# Designing an antibody Fv against a pentapeptide repeat protein

The target is a pentapeptide repeat-containing protein from Paenibacillaceae: MIKVSFMDATLKNVKFINCDLTWASFRNASLQNVDFTSADLSNADFTNAKIKNVDYTRVIYNDKTKWPEGSQRST

The starting Fv, with VH and VL each numbered sequentially: VH: EVQLVESGGGLVQPGGSLRLSCAASGFTIYDYEIHWVRQAPGKGLEWVGWIYPLLGRTDYADSVKGRFTISADTSKNTAYLQMNSLRAEDTAVYYCARIRTYDSYWGQGTLVTVSS VL: DIQMTQSPSSLSASVGDRVTITCRASQDIDFFLAWYQQKPGKAPKLLIYSADDLASGVPSRFSGSGSGTDFTLTISSLQPEDFATYYCQQNVFSSYTFGQGTKVEIK

Folding the sequences together gives this model.
Amino acid sequence: MIKVSFMDATLKNVKFINCDLTWASFRNASLQNVDFTSADLSNADFTNAKIKNVDYTRVIYNDKTKWPEGSQRST
Amino acid sequence: EVQLVESGGGLVQPGGSLRLSCAASGFTIYDYEIHWVRQAPGKGLEWVGWIYPLLGRTDYADSVKGRFTISADTSKNTAYLQMNSLRAEDTAVYYCARIRTYDSYWGQGTLVTVSS
Amino acid sequence: DIQMTQSPSSLSASVGDRVTITCRASQDIDFFLAWYQQKPGKAPKLLIYSADDLASGVPSRFSGSGSGTDFTLTISSLQPEDFATYYCQQNVFSSYTFGQGTKVEIK
């Protein structure tokens, strides 16, 4: 099991296509132009992450996956 | 500028075959998922299938599975839809598209008519 | 495959009206829903992605809401260029599925 931490990271123009990101932390990260197509985000944590242009096409996730909060939905 | 141009549509008899092309410019299709979506006259959009050349993967709608094949020739930056065992209900405008969560680019469509 | 059901199938409205279109998924799709606009003779255009995010260049009078199985597209003040057919679409499962469409016509 690989627990990767991108906590507080700035990720720009990154491809995680078909990657195993189970249990990965993106807490407080800034993600711009990031491709998660077909990645496994089961148990991943995006709490307080800021996202722009993120591709979630066919991501694998579960009820433990923590998505960015409502702040990304407005202004 | 991202562009996709479909070609190869026309009139074909039931049971026949036809191959559509989707020529891409402004990006390299190897790195992107290319979709085929069709629209019967006066009807809604129906997803047909996709190819993702980077992953070597395809998938198809149940309505066309076993009859249609999507392929790509990266040296020509072109995707193809091979349609076999065509039926009247396959009559539609066929679009190819580059689709991601946050954007999409579509061609103009090419009409396929399956009729005796 | 997931069934996507839109309501209503058509509506008539006047410029300036508030228009609301709903979409129901047969399974929980979290927030993985897009809205497309299509005008006659044209390819579809992405309006909303991830349930409530505006695509680039889309006017702020368009908004989306919902999660899970129930989703809404709202046009706050209908403009002449908004008379079109609108489709919802899910993109989280193996197949892509469009709703049957909602035609918005001038009254």

All structures and binding effects here are computed predictions, not experimental measurements.

## CDR-H3 and the light-chain loops

VH R100 rests against target D55, while VL D53 grazes target Q72 and R73. Would VH R100M/VL D53N make the complex more or less stable? Much less stable, by prediction. No reliable pose emerges, so the starting design stays the parent. Losing a positive charge beside D55 may matter, but the two replacements cannot be separated.

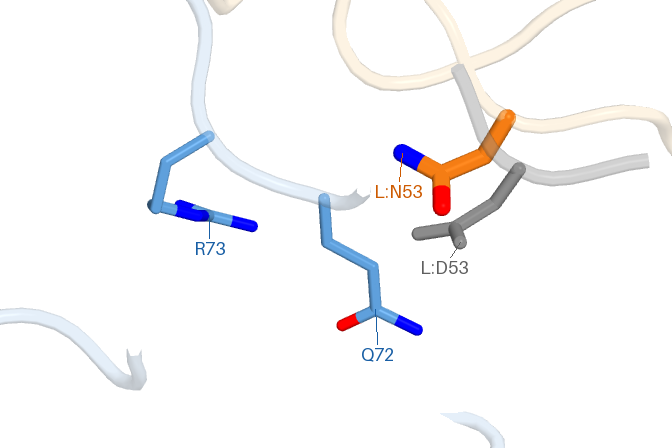
VL D53N beside target Q72 and R73, with the old side chain gray, the new one orange and the target blue. Each close-up shows one of several predicted models, with close polar atoms joined by dashes; a bond that most other predictions lack is treated as absent in the text.

VH S104 has no lasting target contact, and VL V92 packs against target Y61. Is VH S104A/VL V92A harmful or helpful? Neither: it is predicted to be roughly neutral and is not kept. VH A104 also stays clear of the target, and VL A92 only brushes Y61, suggesting that this packing contributes little.

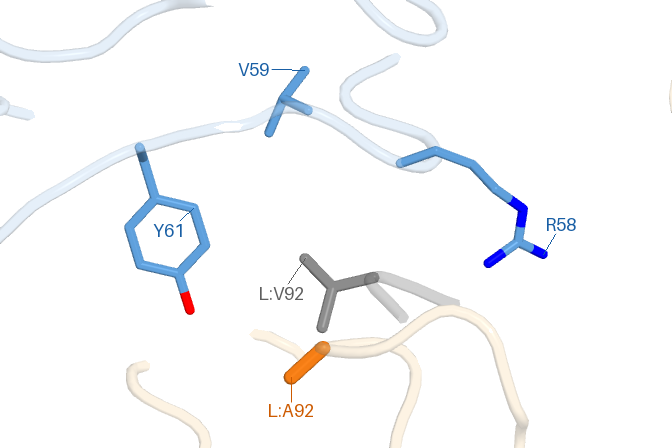
VL V92A near target R58, V59 and Y61.

VL D30 lies against target Y61 and hydrogen-bonds to target W67, while VL Y96 skims target T57 and R58. Does VL D30N/Y96W favour binding or disfavour it? It favours predicted binding and becomes the parent. VL N30 keeps Y61 but loses the W67 bond, VL W96 remains a light contact, and VH R57 gains a hydrogen bond to target N18. A neutral amide may suit the aromatic surface better than a carboxylate, though neither replacement is isolated.

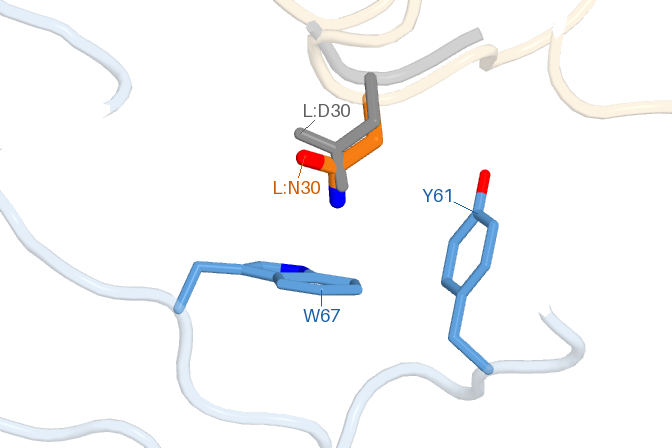
VL D30N beside target Y61 and W67.

In this parent, VL D52 only grazes target S71 and R73. Would VL D52H leave the complex more or less stable? About equally stable in the model, so the parent stands. Histidine packs against R73 while VL F31 loses target Y56, and the two effects may cancel.

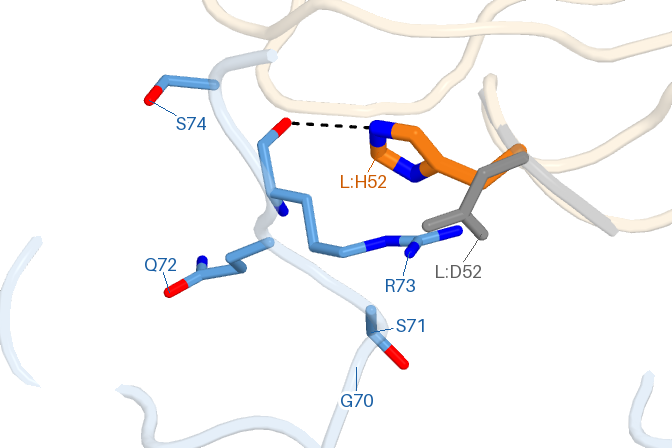
VL D52H beside the target stretch from G70 to S74.

## CDR-H2 and the target around I17

VH Y52 covers target I17 and T37, while VL L54 has no regular contact. Is VH Y52K/VL L54I harmful or helpful? Harmful, the prediction says, and it is dropped. VL I54 stays off the target. VH K52 forms a salt bridge with target D35, but the ring's packing disappears, and VH L55 loses target N18. An exposed ion pair probably compensates poorly for that lost surface.

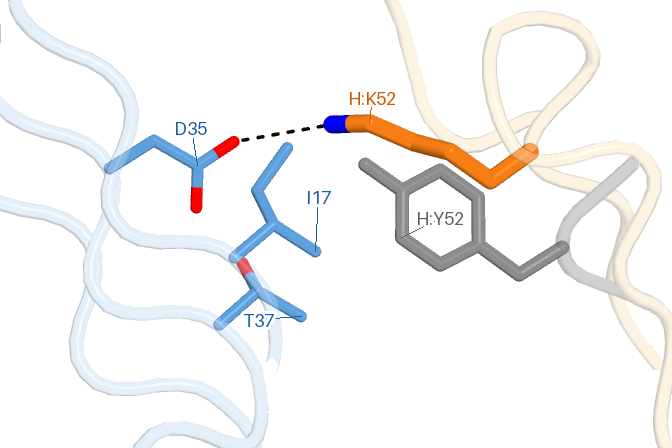
VH Y52K among target I17, D35 and T37.

VH L55 sits against target I17 and N18. Does VH L55N favour binding or disfavour it? It disfavours computed binding and is discarded. Asparagine hardly reaches N18, and VH Y52 slips off target T37. Although VH D31 gains a salt bridge with target K15, this patch seems to prefer leucine's nonpolar surface.

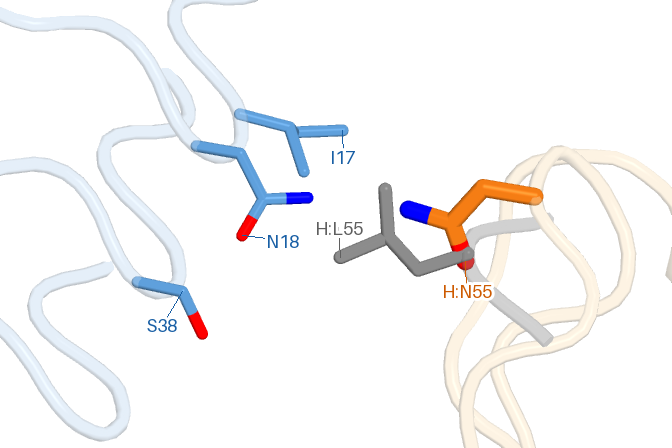
VH L55N near target I17, N18 and S38.

## The light chain around target Y61

VL N30 leans on target Y61, and VL N91 lightly touches target R58. With VL N30H/N91S, would the complex be more or less stable? Less stable, as modelled, so the parent is unchanged. VL H30 packs against Y61 and target W67 and hydrogen-bonds to the latter, while VL S91 makes a backbone hydrogen bond with R58. These added contacts do not explain the decline.

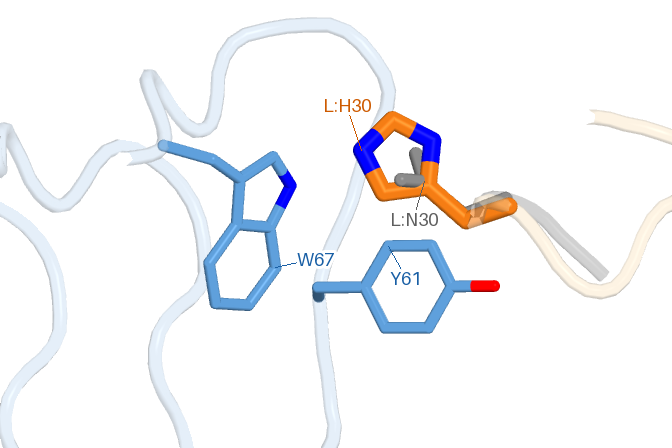
VL N30H beside target Y61 and W67.

VL V92 still contacts target Y61. Is VL V92A harmful or helpful on its own? It is predicted to be roughly neutral and is left out. Alanine again nearly loses Y61, supporting the idea that valine's extra bulk is dispensable.

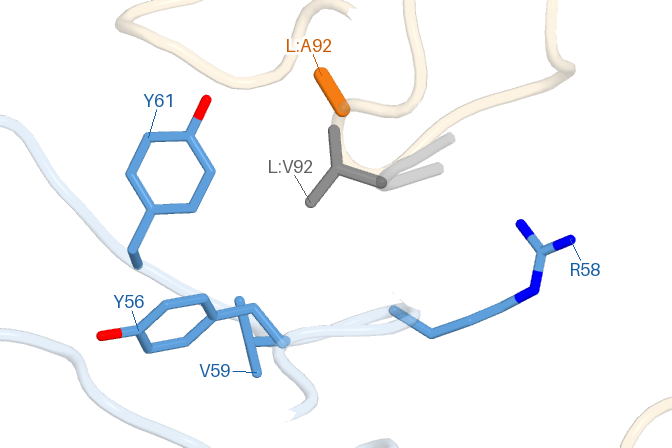
VL V92A near target Y56, R58, V59 and Y61.

VL I29 makes only glancing contact with target Y61. Does VL I29T favour binding or disfavour it? Neither, it seems from the prediction, and the parent stays. Threonine touches Y61 just as lightly, so this position is probably peripheral.

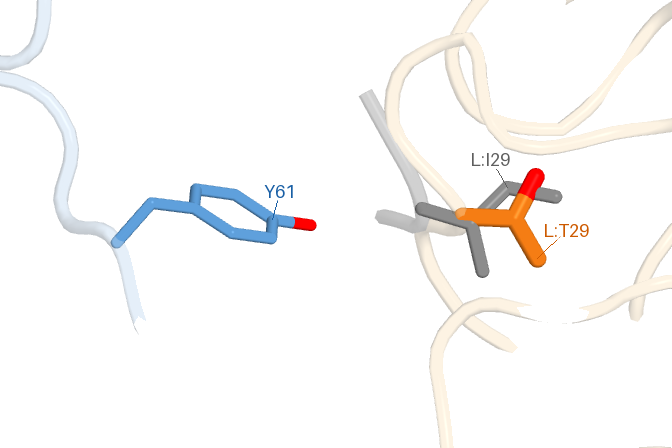
VL I29T near target Y61.

## Both chains along the target's C-terminal region

VH Y102 spans target N53, V54 and D55, while VL I29 brushes target Y61. Would VH Y102L/VL I29L make the complex more or less stable? The model says less stable, and the pair is dropped. VL L29 remains marginal, although VL N30 loses Y61. VH L102 no longer reaches D55, and VH T101 trades its backbone hydrogen bond to D55 for bonds to target T57. Tyrosine's broad ring may help hold this loop in place.

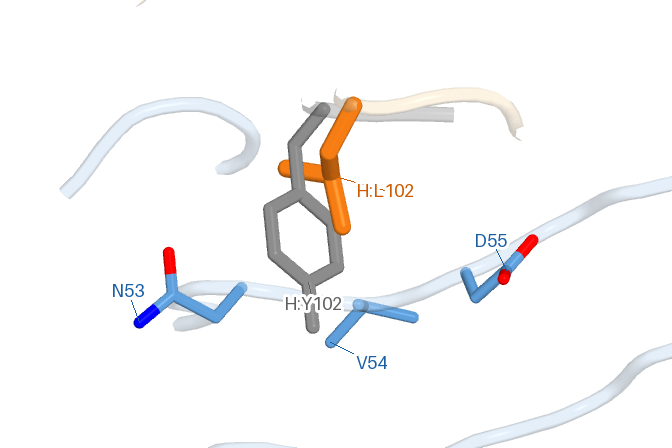
VH Y102L against target N53, V54 and D55.

VL S50 has no steady contact, and VL D52 skims target S71 and R73. Is VL S50N/D52H harmful or helpful? Helpful by prediction, and it becomes the parent. VL N50 just reaches target Y56, VL H52 packs against R73 and hydrogen-bonds to its backbone, and VL N30 bonds to target Q72. Since D52H alone was neutral, the gain appears to need S50N, perhaps to position the histidine.

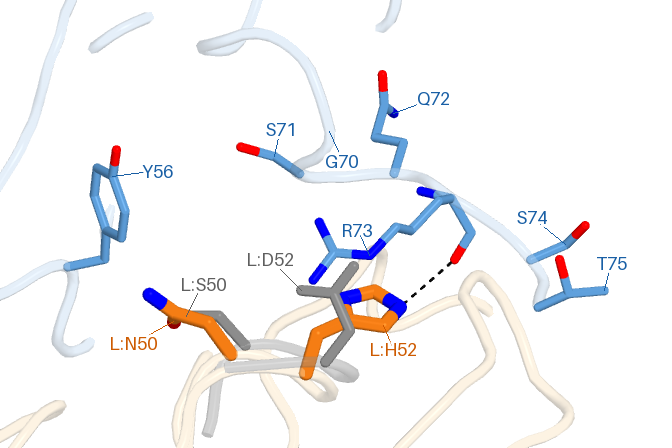
VL S50N/D52H near target Y56 and the stretch from G70 to T75.

VH E33 forms a salt bridge with target R58, and VL V92 meets target Y61. Does VH E33Y/VL V92L favour binding or disfavour it? It strongly disfavours predicted binding and is discarded. VL L92 keeps Y61. VH Y33 packs against target T37, T57 and R58 and hydrogen-bonds to target S38, but the salt bridge is gone. Losing that charge partner is the likeliest cause, though the leucine may contribute.

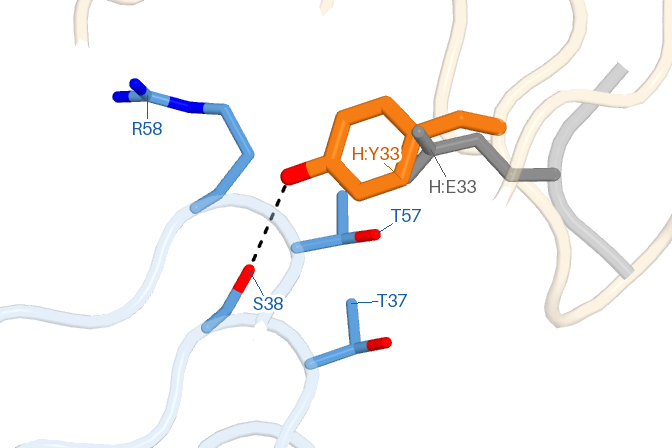
VH E33Y among target T37, S38, T57 and R58.

VL W96 scarcely touches target T57. Would reverting it with VL W96Y make the complex more or less stable? More stable, as computed, so tyrosine returns in the new parent. It brushes T57 and target R58, while VH T101 gains a hydrogen bond to the T57 backbone. The smaller ring may let CDR-H3 settle, which hints that VL D30N drove the earlier paired gain.

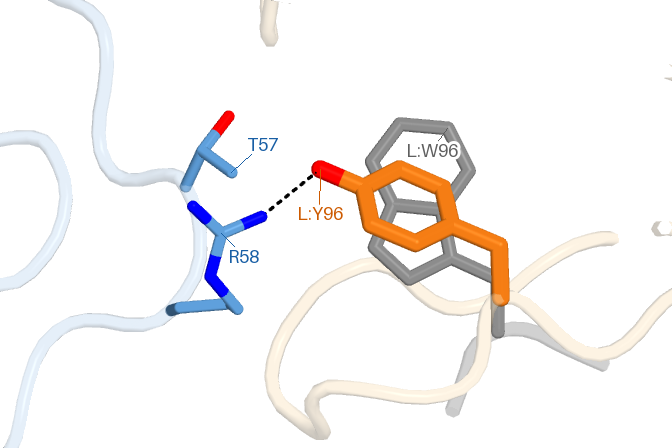
VL W96Y beside target T57 and R58.

VH L55 contacts target I17 and N18, and VH Y102 lies across target N53 to D55. Is VH L55V/Y102K harmful or helpful? It is predicted to be very harmful and is not kept. No dependable pose remains to inspect, but disturbing two packing sites at once may remove too much support.

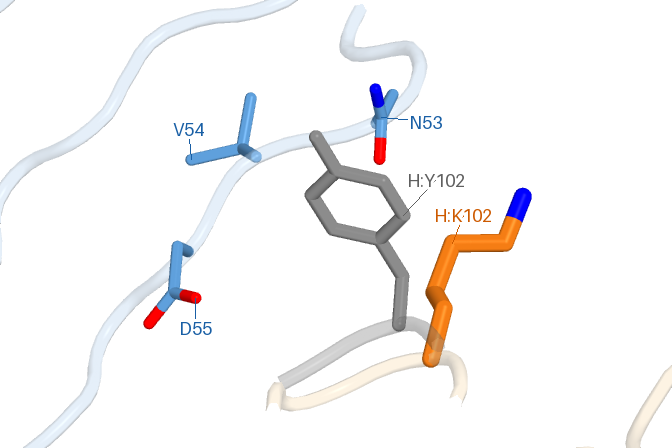
VH Y102K with target N53, V54 and D55.

## Target R58 and the neighbouring aromatics

VH W50 presses against target R58, and VL N91 shares a backbone hydrogen bond with it. Does VH W50S/VL N91R favour binding or disfavour it? It favours modelled binding and becomes the parent. VH S50 hydrogen-bonds to R58, VH E33 now packs against R58 and target T57, and VL R91 has no persistent contact. Removing the large ring may let R58 nestle among polar partners, despite the like charge of nearby VH R57. This step cannot divide the credit.

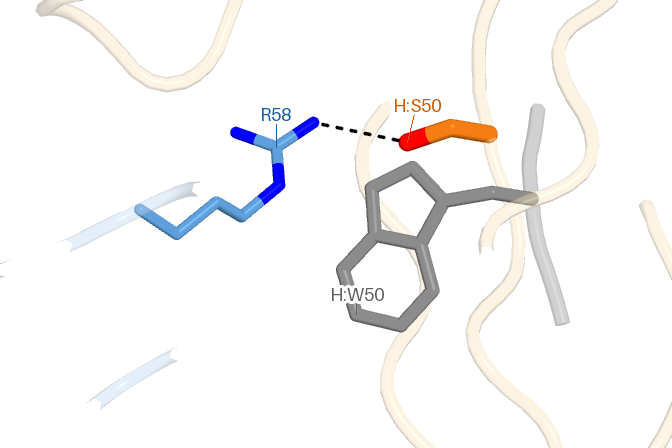
VH W50S beside target R58.

VH Y102 covers target N53 to D55, and VL F32 meets target Y56, Y61 and W67. Would VH Y102M/VL F32L leave the complex more or less stable? Far less stable, by prediction, so the parent stands. VH M102 keeps only N53, VL L32 loses W67, and VH T101 again loses its backbone bond to D55. Aliphatic side chains seem to cover these surfaces less well than rings.

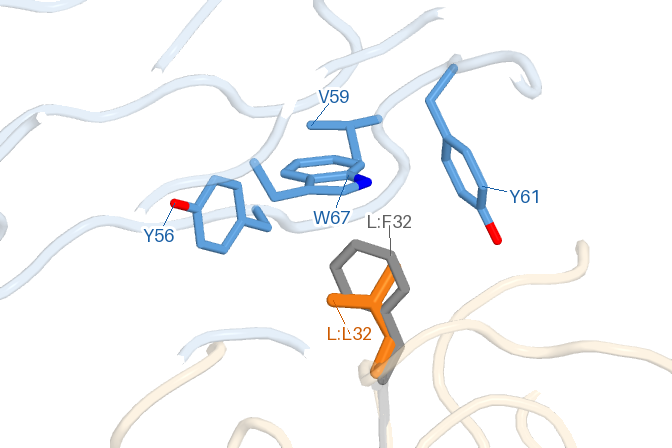
VL F32L among target Y56, V59, Y61 and W67.

VL N50 grazes target Y56, and VL Y96 now packs against target R58. Is VL N50L/Y96E harmful or helpful? Very harmful in the model, and it is dropped. VL L50 packs against Y56 and VL E96 forms a salt bridge with R58, but VL N30 loses its bond to target Q72. Another acid near R58 may not repay the lost ring, or leucine may undo the benefit of VL N50.

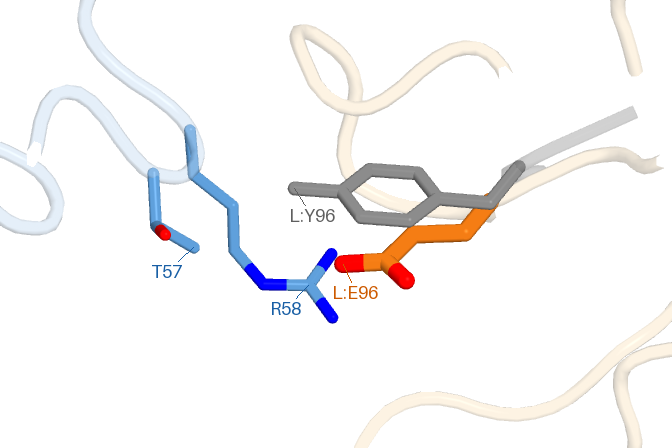
VL Y96E beside target T57 and R58.

## What this target wants

The best design carries VH W50S and VL D30N/S50N/D52H/N91R, and is predicted to bind far better than the start: VH: EVQLVESGGGLVQPGGSLRLSCAASGFTIYDYEIHWVRQAPGKGLEWVGSIYPLLGRTDYADSVKGRFTISADTSKNTAYLQMNSLRAEDTAVYYCARIRTYDSYWGQGTLVTVSS VL: DIQMTQSPSSLSASVGDRVTITCRASQDINFFLAWYQQKPGKAPKLLIYNAHDLASGVPSRFSGSGSGTDFTLTISSLQPEDFATYYCQQRVFSSYTFGQGTKVEIK

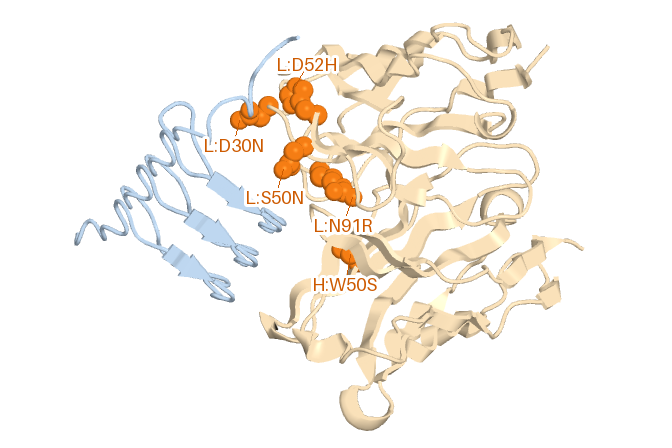
The whole final complex, with the target pale blue, the binder pale orange and side chains that differ from the start as orange spheres.

The predictions favour surrounding target R58 with the acids VH E33 and D59, a small polar VH S50 and the ring of VL Y96. Target N53 to Y56 suits VH R100, the hydrogen-bonding VH T101 and the aromatic VH Y102. Around target I17, they favour VH Y52 and the nonpolar VH L55.

Target Y56, Y61 and W67 suit the rings of VL F31 and F32, with a neutral VL N30 alongside. VL N50 and H52 together appear to help engage the target's tail at Q72 and R73, while VL 29 and 92 tolerate smaller side chains.

The models argue against making VH 55 polar or enlarging VL Y96 to tryptophan. With less certainty, because those replacements came in pairs, they also discourage removing the charges of VH E33 and R100, or trading interface rings at VH 52, VH 102, VL 32 and VL 96 for aliphatic or charged side chains, even when a new salt bridge forms.